The target is pyridoxal-5'-phosphate phosphatase, Alphaproteobacterial type, from Salinispira pacifica.

Target sequence: MSSEISRRITLFVSEFLGVDIDEAGDLRRSGFLQYGTTLKWLEREKNFQDIESYLDVVHPPDVERFLPELPELKEMLRQLPMDKYILTNSTMEHSMRILEFYGIADCFRGIFDIRGNGMEGKPHQSAYARVLHAVGKNPGDILFMDDVHGYLDGFSSLGGRCLLIDQQMSHPAPLHPRIPGILDLPAFLFPSE

Starting minibinder: MSDEERARVEAFERRLRRSLEASADEDPDSPAARLRRELFEIAVRSKGRKGWSNPSDLPAVLV

A model of the two together, with the target as the first chain:
Amino acid sequence: MSSEISRRITLFVSEFLGVDIDEAGDLRRSGFLQYGTTLKWLEREKNFQDIESYLDVVHPPDVERFLPELPELKEMLRQLPMDKYILTNSTMEHSMRILEFYGIADCFRGIFDIRGNGMEGKPHQSAYARVLHAVGKNPGDILFMDDVHGYLDGFSSLGGRCLLIDQQMSHPAPLHPRIPGILDLPAFLFPSE
Amino acid sequence: MSDEERARVEAFERRLRRSLEASADEDPDSPAARLRRELFEIAVRSKGRKGWSNPSDLPAVLV
Repeated sequence: MSSEISRRITLFVSEFLGVDIDEAGDLRRSGFLQYGTTLKWLEREKNFQDIESYLDVVHPPDVERFLPELPELKEMLRQLPMDKYILTNSTMEHSMRILEFYGIADCFRGIFDIRGNGMEGKPHQSAYARVLHAVGKNPGDILFMDDVHGYLDGFSSLGGRCLLIDQQMSHPAPLHPRIPGILDLPAFLFPSE
Repeated sequence: MSDEERARVEAFERRLRRSLEASADEDPDSPAARLRRELFEIAVRSKGRKGWSNPSDLPAVLV
């Protein structure tokens, strides 16, 4: 899923700036590091304003084609008694397609999407502040899991608890404990089992 | 809170405590061990204060 969205974003940047795919990839990577999202970089550095067109293009309408089968996911989430929430830099619509594909929408008490925070997402502090306000907890009482290290760093700076999702276990120097995927959370919590 | 939910919360707390006790040979300063202890402390702190636990007293999970 993330590689297809990444491909669509790079293609969008190539067309918007009139540069080839390799140059678009380099510029996008640099902008992402500076601004936290490609969209914010385009807004601030390239005077881009057609946010809805961007969101329509970068999210595949046939998202199910790119989703792995995870038959254990629903039962694993049901067995964890903690309140669960989603914070996404994607849209509510894209998020709901994924949750419905896995049959897990009812496992989450809230979904915080990019539109609900004025198009300002992770790692910006306003995105975390919105979650903290709605959930009614201190950062230290929340376990945040994400596959982007910088997004965890942002939440950790507030005193939040962080667990890196590192599918290939390839990050060279992670500052957070890590697991390969969400299905590995029980083994992380209960390693002696 | 339903009886089923209460049972899951109580089972979760017991599993986590057992895991911490059984991991006595693990480096207690490893990031993983530290995170597990912190999560347990949140769960226990809330229970000790009220004498019982429910799902909102546990750490919340944000994905």

All structures here are predictions, and each substitution's effect is inferred from the modelled interface rather than measured.

## Trial 1

What does V9A+V61E do to the starting design, our first template?

Result: The pair is computed to be unfavorable. In the binder's first helix, Ala9 touches target Pro81 just as Val9 does. In its terminal strand, Val61 lies against target Met82 and Lys84, with backbone hydrogen bonds to Asp83 and Tyr85. Glu61 loses all this, ending up near the like-charged target Asp147 in a different binding pose. The glutamate is the likelier cause, though it is not tested alone here.

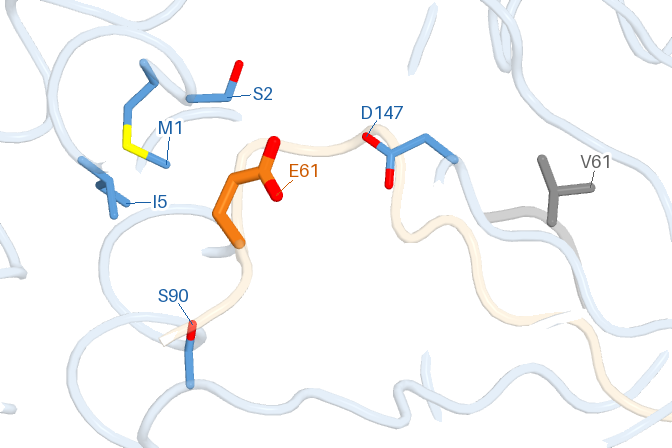
V61E with the old binder overlaid on the new pose, showing the old side chain in gray, the new in orange and target residues, including Ser90 and Asp147, in blue. The close-ups each come from a single predicted structure, whose polar contacts are dashed; the description keeps to bonds found in a majority of the models.

## Trial 2

How does L58D, in the loop before the strand, fare?

Result: It is computed to be strongly unfavorable. The template's Leu58 rests on target Pro81 and Met82, and its backbone hydrogen-bonds to Lys137. With Asp58, no reliable binding arrangement emerges, plausibly because a short, charged side chain cannot cover that nonpolar patch.

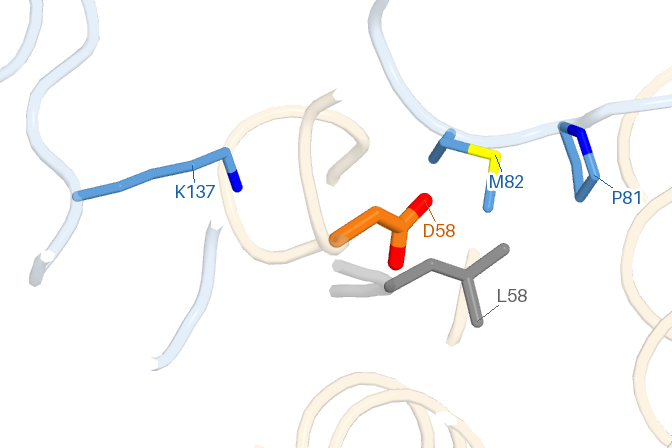
L58D with target Pro81, Met82 and Lys137.

## Trial 3

What about L58Y at the same position?

Result: This substitution is computed to be unfavorable, though less so than aspartate. Tyr58 keeps target Met82 but gives up Pro81 and the bond to Lys137. Binder Arg8 gains a hydrogen bond to the backbone of target Arg78, which apparently does not compensate. The hydroxyl-bearing ring may fit less neatly than leucine.

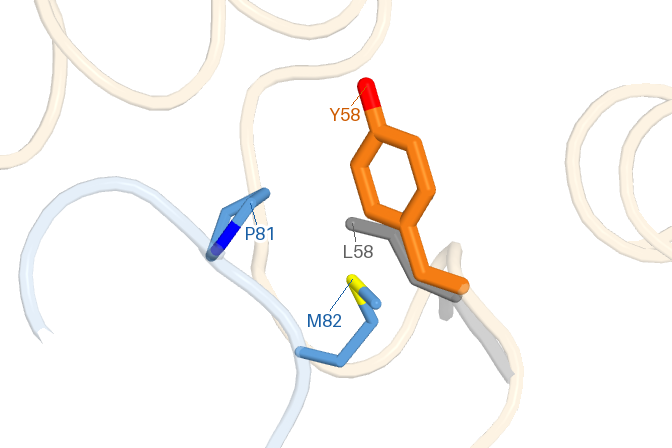
L58Y with target Pro81 and Met82.

## Trial 4

What happens with A60D in the strand?

Result: The change is computed to be unfavorable. Like Ala60, Asp60 touches target Tyr85 and Lys137 and pairs with the backbone of Asp141 and Leu143. It adds a salt bridge to Lys137, but also sits near the target's Asp83, and binder Leu62 loses contact with target Ile142. Repulsion and disturbed packing may outweigh the new ion pair.

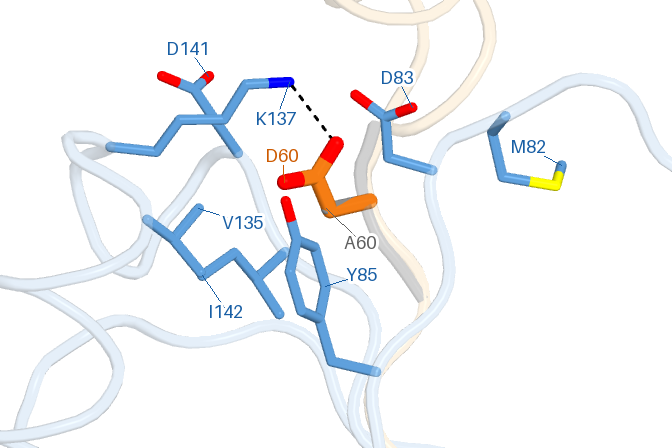
A60D with target Asp83, Tyr85, Lys137 and Asp141.

## Trial 5

How does L58F+L62T compare with the template?

Result: Together they are computed to be unfavorable. Phe58 preserves the contacts of Leu58. In the strand, Leu62 nestles among target Tyr85, Ile86, Leu87, Val131, Ile142 and Phe144, whereas Thr62 reaches only Phe144, although its backbone bonds to Leu143 and Met145 survive. Binder Val61 also loses target Lys84. An underfilled hydrophobic pocket is a reasonable explanation, but the substitutions are not separated.

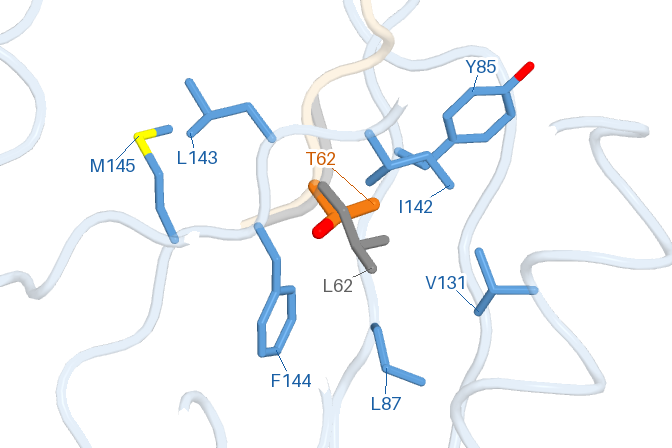
L62T with target Tyr85, Leu87, Val131, Ile142 and Phe144.

## Trial 6

What does L16M do in the first helix?

Result: It is computed to be favorable, and the template now carries it. Leu16 touches target Phe190, while the longer, more flexible Met16 also reaches Leu189. Nearby, binder Ser19 trades its hydrogen bond to the backbone of target Leu189 for bonds to the backbone and side chain of Ser192. The helix may sit better against the target's C-terminal end.

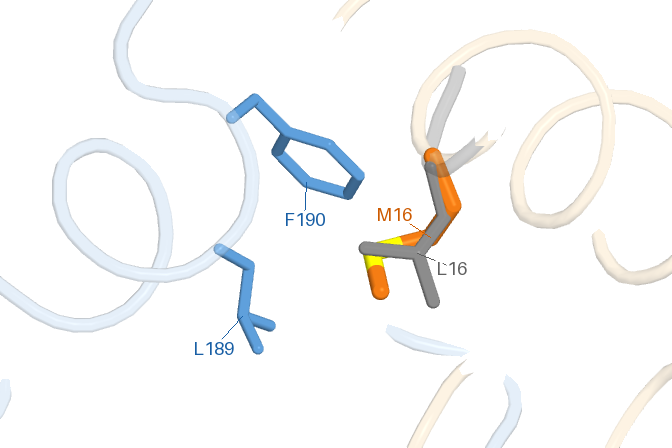
L16M with target Leu189 and Phe190.

## Trial 7

What is the effect of S56N in the loop?

Result: It is computed to be neutral, so Ser56 stays. Asn56 retains the backbone bond to target Lys137, adds a hydrogen bond to the Pro81 backbone and touches Asp83. Meanwhile, binder Val9 loses target Pro81, and binder Glu5 approaches the like-charged Asp83. Gains and losses may cancel.

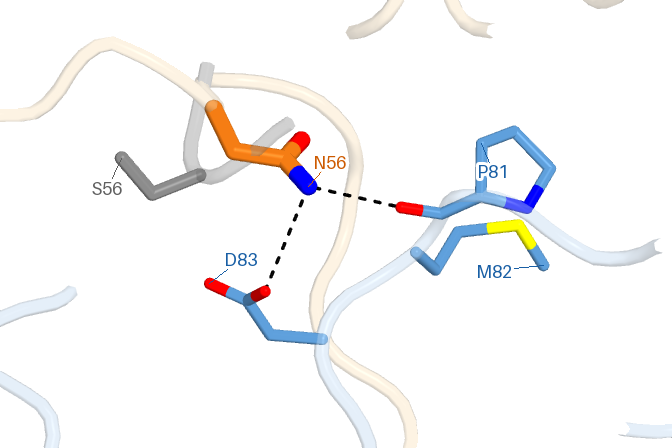
S56N with target Pro81, Met82 and Asp83.

## Trial 8

How does the second helix take R36V?

Result: The substitution is computed to be strongly unfavorable. Binder Arg36 lies along target Phe188 and Pro191 and hydrogen-bonds to the Phe188 backbone. Valine has neither that reach nor a side-chain donor, which may be why the binder can no longer be placed with confidence.

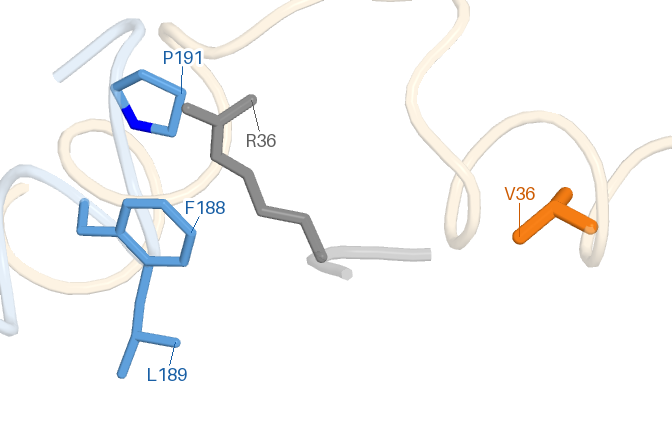
R36V overlaid on the template's pose, with target Phe188, Leu189 and Pro191.

## Trial 9

What follows from V61L+V63I in the strand?

Result: This pair is computed to be favorable and joins Met16 in the template. Leu61 keeps the contacts of Val61 and extends to target Leu143 and Met145. Val63 offers only backbone bonds to target Tyr85 and Leu87, while Ile63 also meets Phe108 and Met145. Slightly larger hydrophobic side chains seem to fill spare room while preserving the strand pairing, though neither can be credited alone.

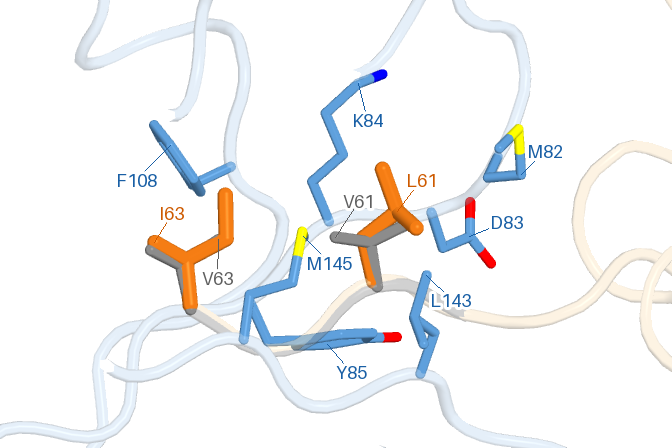
V61L+V63I with target Met82, Lys84, Phe108, Leu143 and Met145.

## Trial 10

What does L61E do on its own?

Result: It is computed to be strongly unfavorable. The packing and backbone bonds of Leu61 vanish, Glu61 finds no consistent partner on the target, and the binder adopts another pose. This supports the suspicion from trial 1: a carboxylate seems ill suited to the space among target Met82, Leu143 and Met145.

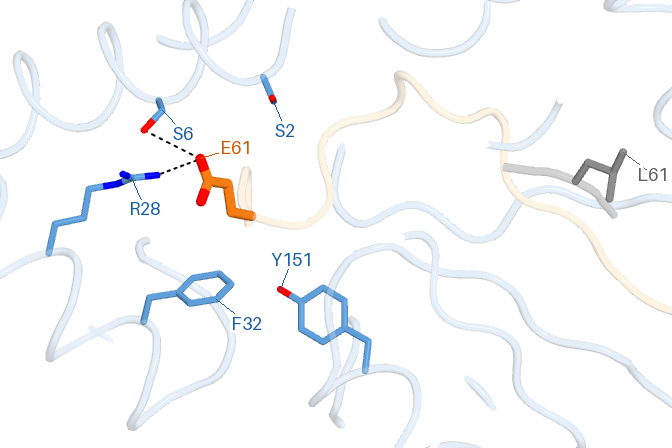
L61E with the old binder overlaid on the new pose, showing target Arg28, Phe32 and Tyr151.

## Trial 11

And P31L, at the start of the second helix?

Result: This one is computed to be strongly unfavorable. Pro31 touches target Pro177, and Leu31 keeps that contact while adding His176. Further along, binder Arg36 gains target Leu189 and binder Ile42 loses target Arg161. These small shifts do not explain so large an effect. Proline often suits a helix's first turn, so its role may be structural.

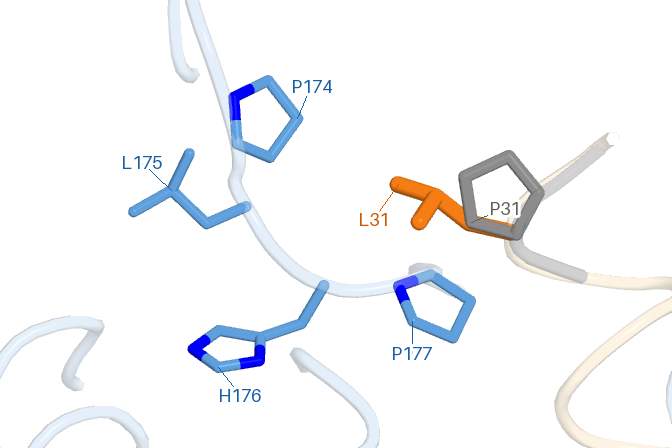
P31L with target His176 and Pro177.

## Trial 12

Where does F12M+I63W leave the design?

Result: The combination is computed to be neutral and is not adopted. In the first helix, Met12 covers target Pro81, Met82 and Phe190, as Phe12 does. Trp63 keeps the contacts of Ile63 and extends to target Leu73 and Ile182. There appears to be room for a large ring, though a gain at one position could mask a loss at the other.

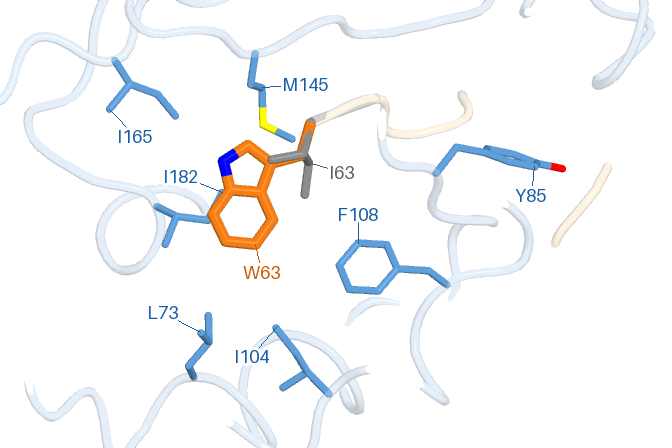
I63W with target Leu73, Phe108, Met145 and Ile182.

## Trial 13

How does the strand respond to L62R?

Result: The change is computed to be strongly unfavorable. Leu62's hydrophobic contacts and backbone pairing disappear as the pose shifts, and Arg62 only grazes target Ser90, Asp147 and Val148. Binder Ser56 also loses its bond to target Lys137. Burying a charge in the leucine's pocket is probably too costly.

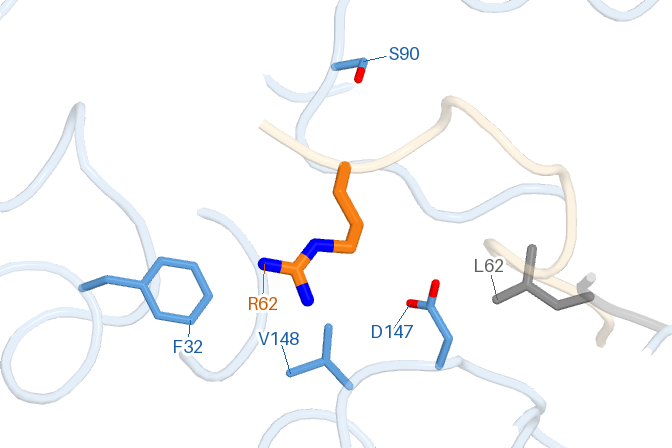
L62R with the old binder overlaid on the new pose, showing target Ser90, Asp147 and Val148.

## Trial 14

What does L39E do in the second helix?

Result: It is computed to be strongly unfavorable. Leu39 rests against target Leu143, whereas Glu39 makes no lasting contact. The binder shifts, taking its Phe12 away from target Pro81, Met82 and Phe190, and new salt bridges to target Arg97 and Glu100 do not make up the loss. Despite its modest contact, Leu39 probably belongs to the interface's nonpolar core.

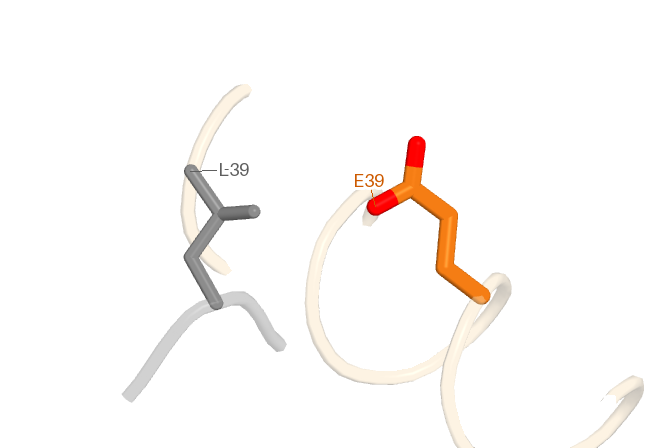
L39E with the old binder overlaid on the new pose and no target residue near enough to draw.

## Trial 15

What about R45E, later in that helix?

Result: The charge reversal is computed to be unfavorable. The template's Arg45 forms a salt bridge with target Asp141, while Glu45 has no stable contact with the target. Losing that attraction is the simplest explanation.

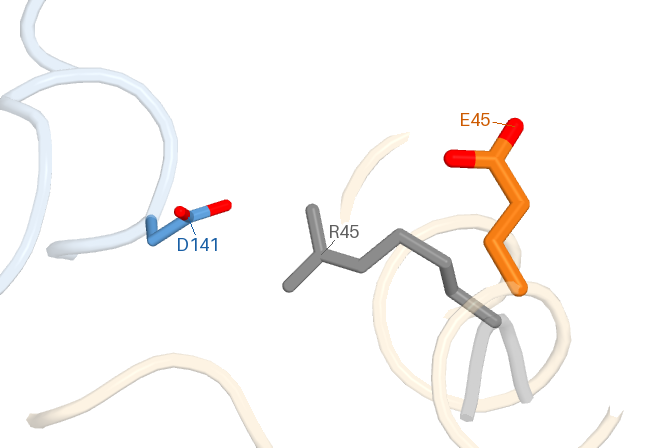
R45E with target Asp141.

## Trial 16

How does R15Q+L39F, spanning both helices, fare?

Result: The pair is computed to be unfavorable. Gln15 still touches target Phe190 but lacks Arg15's salt bridge to Glu193, which binder Arg18 takes up. Phe39 adds target Met82 and Leu189 to the existing Leu143 contact. However, binder Met16 loses target Phe190, and binder Ser19 returns from target Ser192 to Leu189. Either the lost charge or the bulkier ring could be unsettling the first helix.

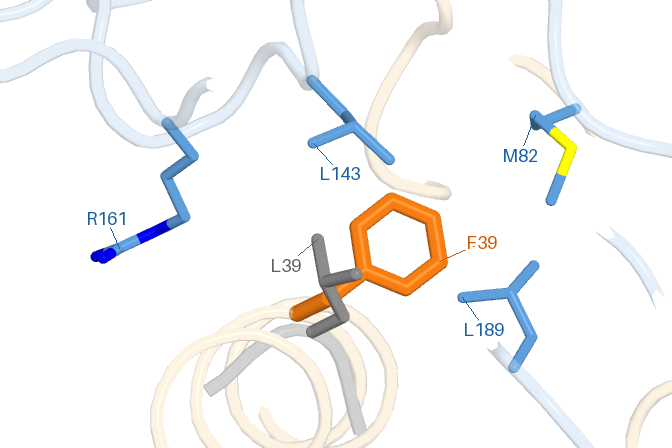
L39F with target Met82, Leu143 and Leu189.

## What the target wants

The best design carries L16M+V61L+V63I. It is computed to be strongly favorable relative to the start, with a confidently predicted interface.

Final minibinder: MSDEERARVEAFERRMRRSLEASADEDPDSPAARLRRELFEIAVRSKGRKGWSNPSDLPALLI

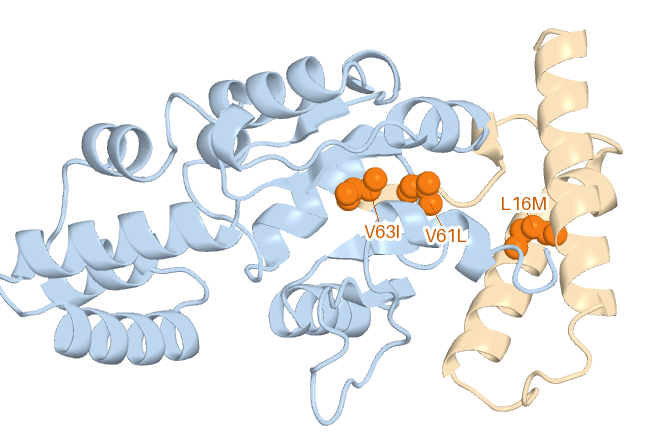
The final complex, with the target in pale blue, the binder in pale orange and side chains that differ from the start as orange spheres.

The predictions favor a terminal binder strand that pairs with the target's backbone along Asp83 to Leu87 and Asp141 to Met145. It does best with small Ala60 followed by hydrophobic Leu61, Leu62 and Ile63, with Leu62 filling the pocket around target Leu87, Val131 and Phe144. In the preceding loop, Leu58 suits target Pro81 and Met82.

On the binder's helices, the predictions favor nonpolar Phe12 and Met16 against target Phe190, Leu39 against target Leu143, and proline at position 31. They also favor keeping the binder's Arg36 for the backbone of target Phe188, its Arg45 for Asp141 and, less certainly, its Arg15 for Glu193.

Above all, the predictions argue against charges at binder positions 39, 58, 61 and 62, and against aspartate at 60. Extra contacts alone are a poor guide: the computed gains come from modest hydrophobic changes that preserve the pose and the strand pairing.